User: A binder to the ribosomal silencing factor RsfS from Candidatus Hydrogenedentes faces a site where hydrophobic side chains lie among charged residues and exposed backbone groups. How does it cover the first without leaving the others short of partners?

The target sequence is: MSHTAQARADAALLEKARLVAGAVDAKKAKDIKAFDVSGLTLIADMFILCTVTSEPQLKAVTNAAREAVRDAGYAVMRVEGDHRCGWLVLDFGDIILHVFRPQAREFYDLDRLWADAPELELL

The starting minibinder, 78 residues long, is: MKKEVRKRLQQLFQKYIAKEMSESGASLAEGYIYLSAKEIFEKFKEVIKEMGPTEEELEEIEEIIEKHDKKIEEYLRR

Structure prediction before any mutation:
Amino acid sequence: MSHTAQARADAALLEKARLVAGAVDAKKAKDIKAFDVSGLTLIADMFILCTVTSEPQLKAVTNAAREAVRDAGYAVMRVEGDHRCGWLVLDFGDIILHVFRPQAREFYDLDRLWADAPELELL
Amino acid sequence: MKKEVRKRLQQLFQKYIAKEMSESGASLAEGYIYLSAKEIFEKFKEVIKEMGPTEEELEEIEEIIEKHDKKIEEYLRR
């Protein structure tokens, strides 16, 4: 019973996370991973990572994620970063979506940095 | 930690990191990798104090800050 309030919070977080992951997946983003970072950092509760291979795909993924979150009634905070360096960040409050070009994903290797965080199966 | 306190801390940290990413140039979207959580906490200590966290919440915040910075430190050494 001590986990009931946390389970409700986790359920709402998971609903939003599934909306984000589903949206980027629908636009054919690759290597979609989700990490529960809530015990490891104050930045957010979850990081979702995905990879895109072109500028049109980056725009499609970004727009789809923002639209899905907004249409479900969740706040959409901001889009940050510079797509020229291959790493764009979308801030959904408790979830941060990281959209990488392939070389940037490999170079920065957030997959390794957060590998010890619980990984969530969103799809 | 209360949901509202955590939300405000997330917003504070995210705003600072986003600002540093923007001001550092294209290749330095690395605020999520290189910025110390302890340094951010100290920079905004008075803002965080005004949020009114309990003693237990402050202990939780400090624990997470230590985990964050230990993880970054280990990452950068490899």
């Amino acid at each position: 019973m001590s986990h009931t309030a946390q389970a409700r919070a986790d359920a709402a977080l998971l609903e939003k996370a599934r909306l984000v992951a589903g949206a980027v997946d629908a636009k054919k983003a690759k290597d979609i991973k989700a990490f529960d970072v809530s015990g490891l950092t104050l930045i957010a509760d979850m990081f979702i990572l995905c990879t895109v291979t072109s500028e049109p795909q980056l725009k499609a993924v970004t727009n789809a994620a923002r639209e899905a979150v907004r249409d479900a009634g969740y706040a959409v905070m901001r889009v940050e970063g510079d797509h020229r360096c291959g790493w764009l960040v979308l801030d959904f409050g408790d979830i941060i979506l990281h959209v990488f070009r392939p070389q940037a994903r490999e170079f920065y290797d957030l997959d390794r940095l957060w590998a010890d965080a619980p990984e969530l199966e969103l799809l | 930690m209360k949901k509202e306190v955590r939300k405000r801390l997330q917003q504070l940290f995210q705003k600072y990191i986003a600002k540093e990413m923007s001001e550092s140039g294209a290749s330095l979207a690395e605020g999520y990798i290189y910025l110390s959580a302890k340094e951010i906490f100290e920079k905004f200590k008075e803002v965080i104090k005004e949020m009114g966290p309990t003693e237990e919440e402050l202990e939780e915040i400090e624990e997470i800050i230590e985990k964050h910075d230990k993880k970054i430190e280990e990452y950068l050494r490899r």

Model: Every structure and every effect on binding described here is computed, not measured. The binder starts with three helices at the interface. Helix 1 meets the target loop running from S38 to D45, helix 2 lies against target W87, V89 and Y108, and helix 4 reaches from that same loop to the target helix bearing L113 and W114.

User: The first candidate is I64->W, in binder helix 4. What happens?

Model: I64 rests against target L40, T41 and L42. With tryptophan there, predicted affinity is lower. W64 touches only L42, and several other binder contacts shift, which suggests that the broad ring fits this loop less well than a compact branched chain. I64 stays.

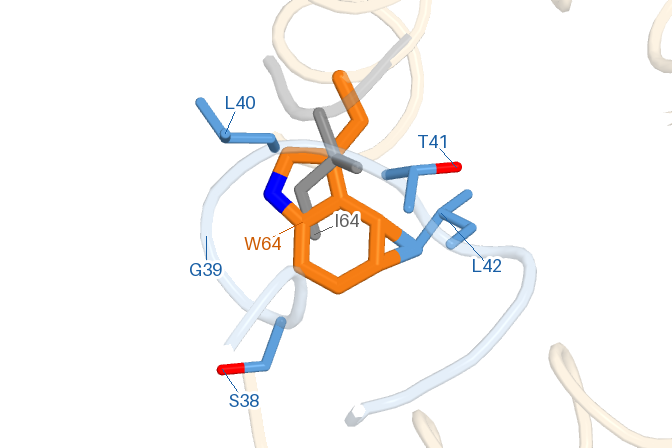
I64->W beside target L40, T41 and L42, with the old side chain in gray, the new one in orange and target residues in blue. Each close-up shows one of several predicted models, with close polar atoms joined by dashes; a bond that most other predictions lack is treated as absent in the text.

User: What about I33->K in helix 2?

Model: Binder I33 lies against two target aromatics, W87 and Y108. This candidate is predicted to bind more weakly and is set aside. Lysine still reaches Y108 but loses W87; a flexible, charged chain is probably a poor cover for this hydrophobic patch.

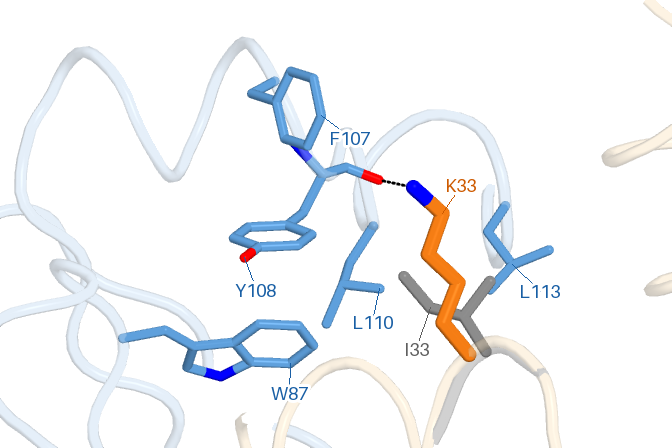
I33->K with target W87, Y108 and L110.

User: How does I64->N fare?

Model: It replaces the isoleucine that spans target L40 to L42, and predicted affinity is far lower. Asparagine hydrogen-bonds to the T41 backbone and touches L42, but gives up the packing against L40 and T41. The new bond apparently cannot repay the lost nonpolar fit, so the edit is dropped.

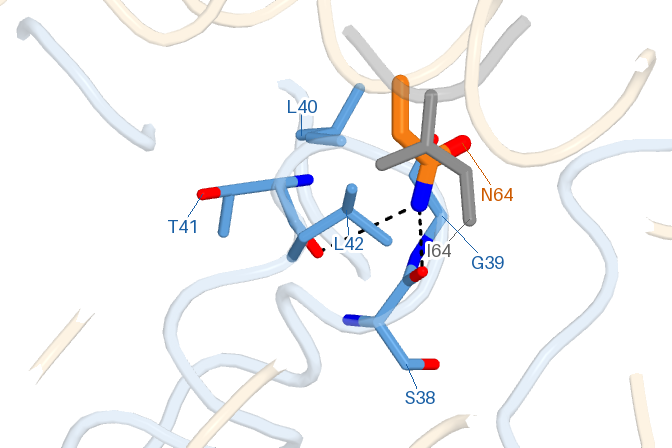
I64->N along the target loop from S38 to L42.

User: And K71->D, farther along helix 4?

Model: Binder K71 touches target L40, L113 and W114, hydrogen-bonds to the L113 backbone and forms a salt bridge with D116. The aspartate candidate is predicted to bind far more weakly, so K71 remains. No reliable arrangement of the complex emerges, leaving the new contacts unknown. Plausibly, a short acid both loses lysine's reach and repels D116.

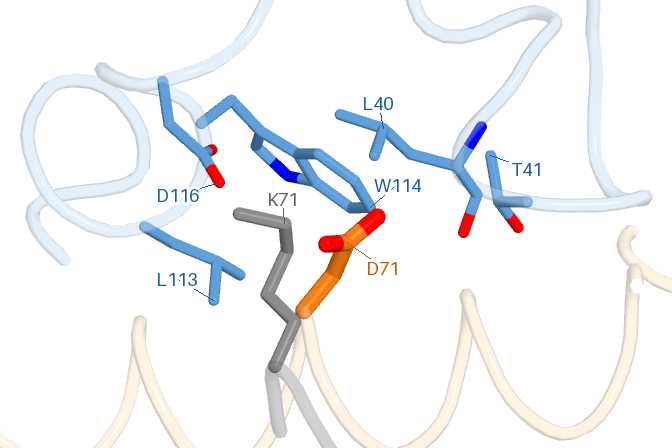
K71->D laid onto the earlier design's pose, near target L40, L113, W114 and D116.

User: What does A29->R do in helix 2?

Model: The binder's small A29 touches target W87. Predicted affinity is about the same with arginine, although it adds contacts with G81 and V89 and a hydrogen bond to the W87 backbone. The cost of confining a long, charged chain may cancel those gains. The edit is not kept.

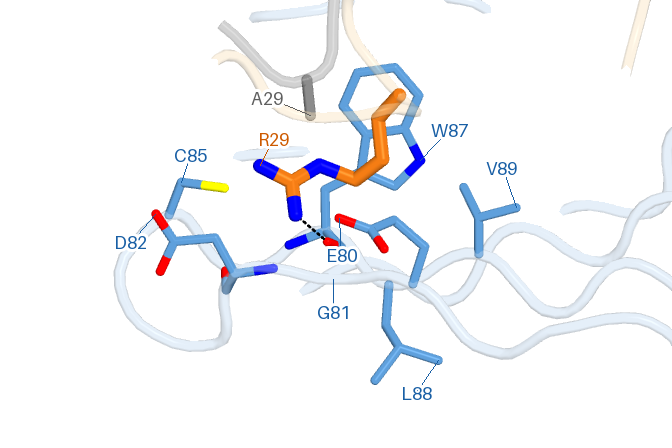
A29->R near target G81, W87 and V89.

User: How about H68->S in helix 4?

Model: Binder H68 sits against target T41 and I43, hydrogen-bonds to T41 and shares a backbone-to-backbone bond with L40. Serine leaves predicted affinity essentially unchanged. It only grazes L40 and T41, and binder I33 loses target Y108, so the contacts do not explain this tolerance. H68 stays.

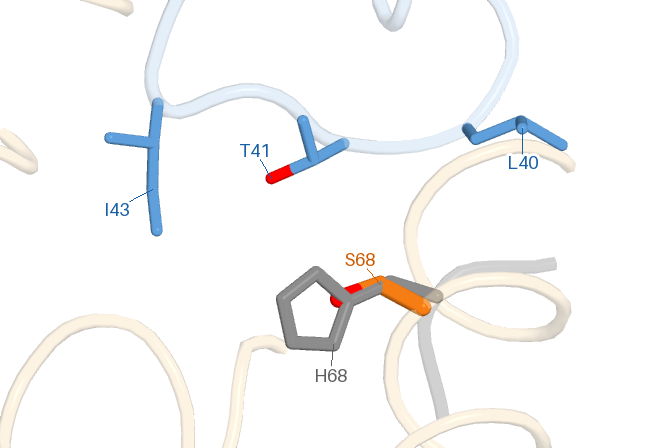
H68->S with target L40, T41 and I43.

User: What follows from Q10->L in helix 1?

Model: Binder Q10 touches target I43 and A44 and hydrogen-bonds to D45. The candidate is predicted to bind about as tightly as before. Leucine lies against L42, A44 and D94, perhaps trading the hydrogen bond for packing of similar worth. It is not adopted.

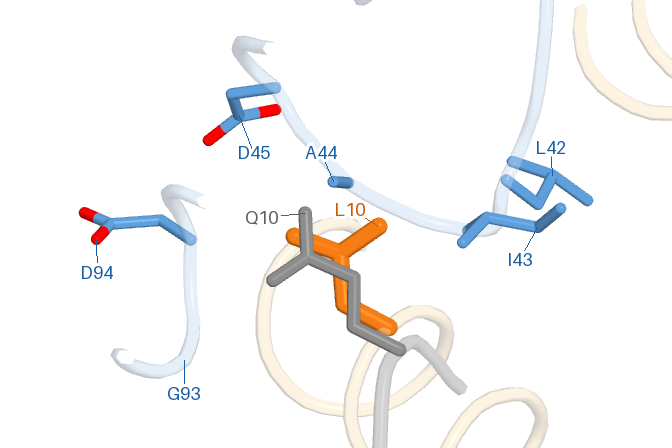
Q10->L among target L42, A44, D45 and D94.

User: And E30->W in helix 2?

Model: Binder E30 leans on target Y108. There is no real change in predicted affinity. Tryptophan finds only the same partner, while binder Q10 loses target I43 and binder I33 loses Y108, so the extra bulk seems to buy nothing. The starting sequence is still the best design so far.

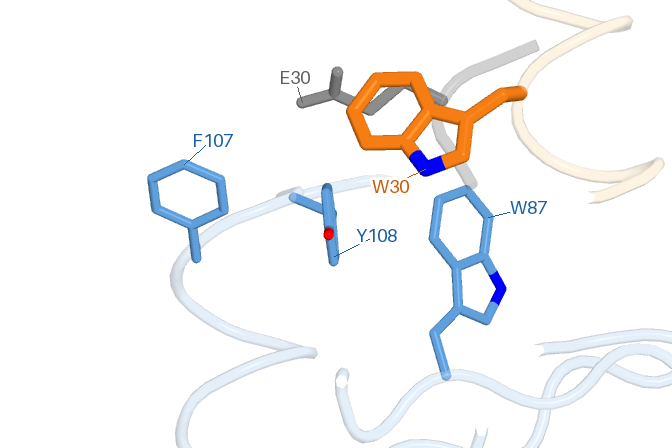
E30->W beside target W87, F107 and Y108.

User: What happens with A29->S?

Model: Alanine's contact here is target W87, and with serine the binder is predicted to bind more tightly. S29 keeps that contact and adds a hydrogen bond to the W87 backbone. Arginine also bonds to that backbone, but serine probably does so with less bulk and flexibility to accommodate. A29->S is carried forward.

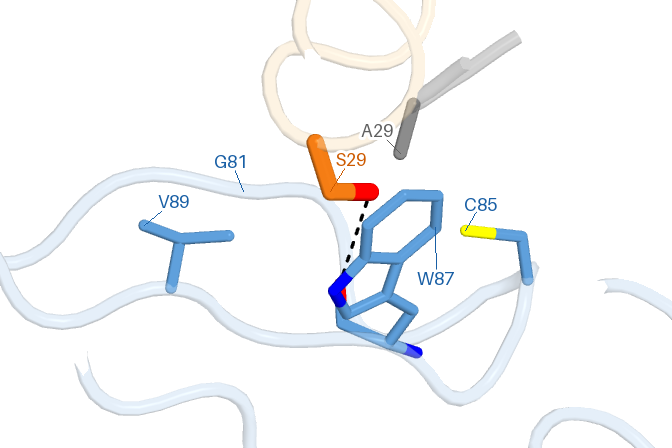
A29->S near target G81, C85, W87 and V89.

User: From there, what does S29->L do?

Model: It removes the serine that both touches target W87 and bonds to its backbone. Predicted affinity is lower than for the best design so far. Leucine contacts G81, W87 and V89, as arginine does, but its side chain cannot hydrogen-bond. A small polar group seems more useful here than wider packing, and S29 stays.

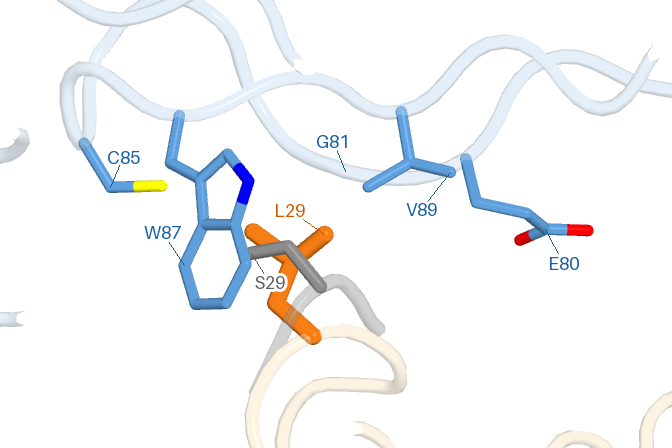
S29->L with target G81, W87 and V89.

User: What about L35->Y, in the loop after helix 2?

Model: Binder L35 has no consistent contact with the target. Predicted affinity is higher with tyrosine, which hydrogen-bonds to target T41. Other contacts shift too: binder I33 gains target L110, for example, while binder I17 and H68 lose I43. The likely benefit is a hydroxyl held far enough out to reach the target loop. Y35 joins S29 in the best design so far.

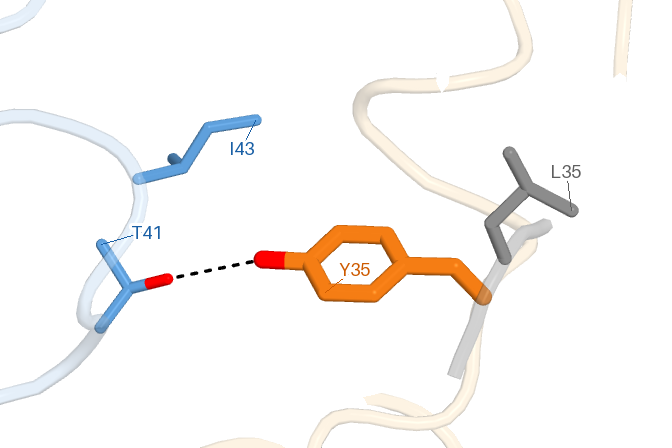
L35->Y beside target T41 and I43.

User: How does Y32->A in helix 2 compare?

Model: In the current design, binder Y32 nestles among target I43, F47, W87, V89, I96 and H98. The alanine candidate is predicted to bind far more weakly. Its methyl group merely brushes I43, and binder E30 loses its packing against Y108. Removing the ring presumably uncovers a broad, mostly hydrophobic surface. Y32 is retained.

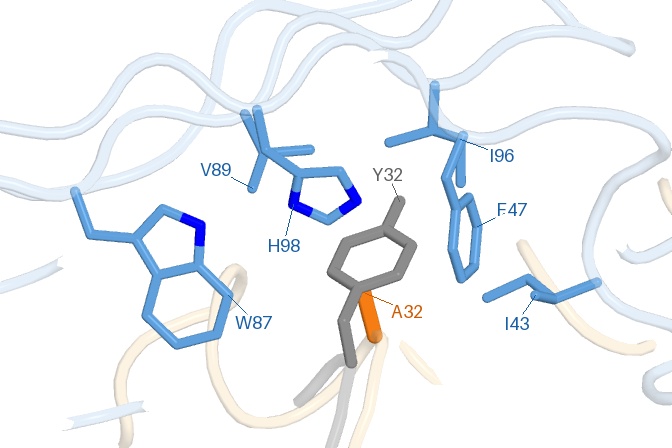
Y32->A among target I43, F47, W87, V89, I96 and H98.

User: And I33->V?

Model: Binder I33 now touches target W87, Y108 and L110. With valine, the design is predicted to bind more tightly. V33 keeps W87 and L110 but not Y108, and binder Y75 also stops packing against Y108. These losses do not account for the gain, though a smaller chain that stays nonpolar, unlike lysine, may let helix 2 settle better. V33 is carried forward with S29 and Y35.

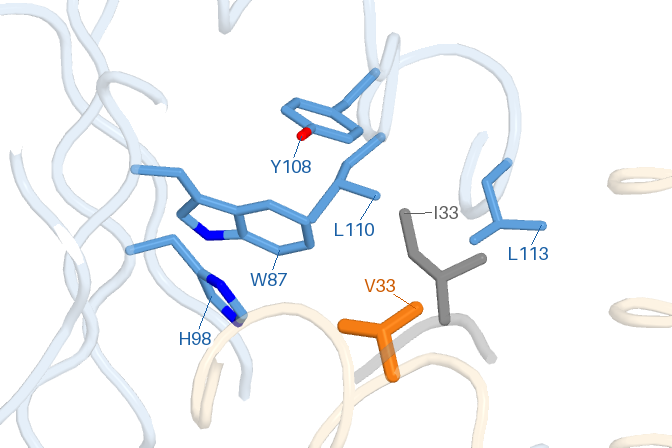
I33->V with target W87, Y108 and L110.

User: What does Y35->W do?

Model: In the best design so far, binder Y35 hydrogen-bonds to target T41 and to the backbone of L42 and I43, and rests against I43. Predicted affinity is far lower with tryptophan. It keeps the I43 contact but none of those bonds, while binder Y32 loses its bond to target D91. The indole apparently cannot stand in for tyrosine's hydroxyl, so Y35 stays.

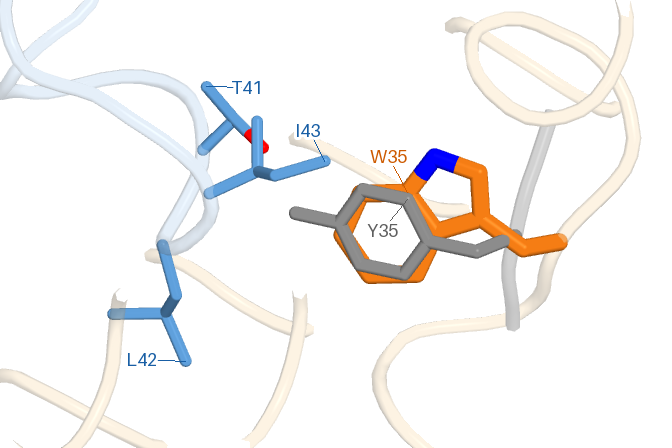
Y35->W beside target T41, L42 and I43.

User: How about Q14->F in helix 1?

Model: Binder Q14 touches target I43 and hydrogen-bonds to the backbone of both I43 and G93. This candidate is predicted to bind much more weakly. Phenylalanine lies against target R78 instead. The amide probably matters as a bridge between two target loops, which a nonpolar ring cannot supply. Q14 is kept.

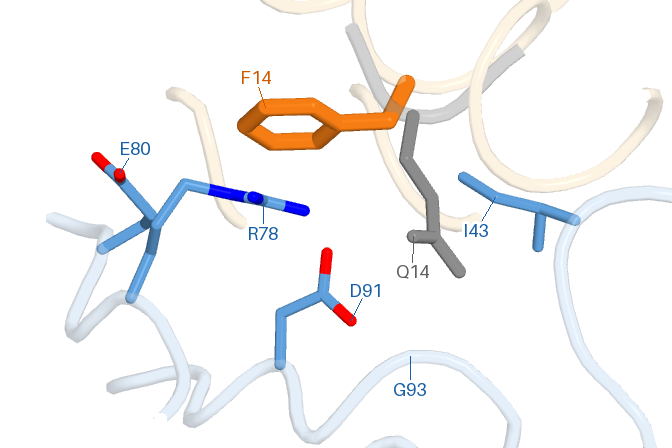
Q14->F near target I43, R78 and G93.

User: What happens with Y35->L?

Model: This restores the original leucine in place of the tyrosine bonded to target T41, L42 and I43. Against the best design so far, predicted affinity is far lower. Leucine again finds no lasting partner, and binder Y32 loses its bond to D91. Together with the tryptophan result, this points to the hydroxyl's hydrogen bonds as the likely value of Y35, which remains.

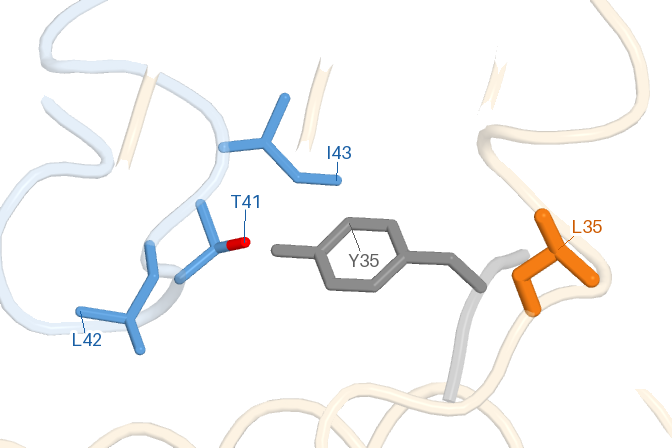
Y35->L with target T41, L42 and I43.

User: Which design is best overall?

Model: It is A29->S/I33->V/L35->Y, which is predicted to bind far more tightly than the start and has a confidently modelled interface.

Its sequence is: MKKEVRKRLQQLFQKYIAKEMSESGASLSEGYVYYSAKEIFEKFKEVIKEMGPTEEELEEIEEIIEKHDKKIEEYLRR

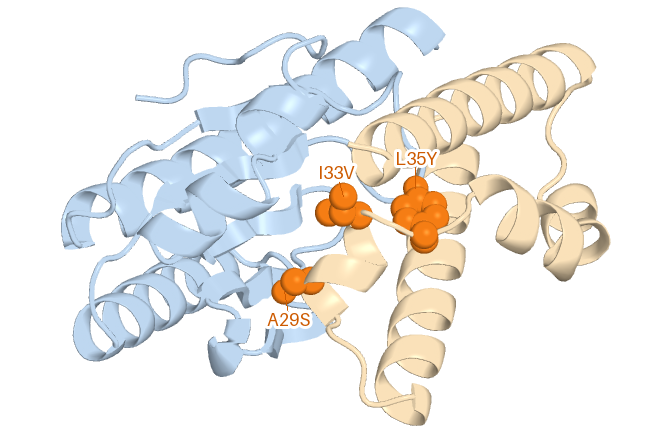
The whole final complex, with the target in pale blue, the binder in pale orange and the side chains of A29->S/I33->V/L35->Y as orange spheres.

User: So what does this target want from a binder?

Model: The predictions favor well-placed hydrogen bonds, especially to target backbone, alongside closely fitted hydrophobic side chains. On the binder, that means glutamine at 14 to bridge target I43 and G93, a small serine at 29 for the W87 backbone, and tyrosine at 35 for the loop from T41 to I43. It also means tyrosine's ring at 32 against target I43 and I96, a compact valine at 33 against W87 and L110, and isoleucine at 64 along L40 to L42. Lysine at 71 suits the combination of target L113, W114 and acidic D116.

Binder positions 10, 30 and 68 each tolerate the one replacement tried, without gain. The predictions argue against an acid at 71, lysine at 33, a bulky or polar replacement at 64, removing the ring at 32, and trading the hydrogen bonds at 14, 29 or 35 for hydrophobic bulk.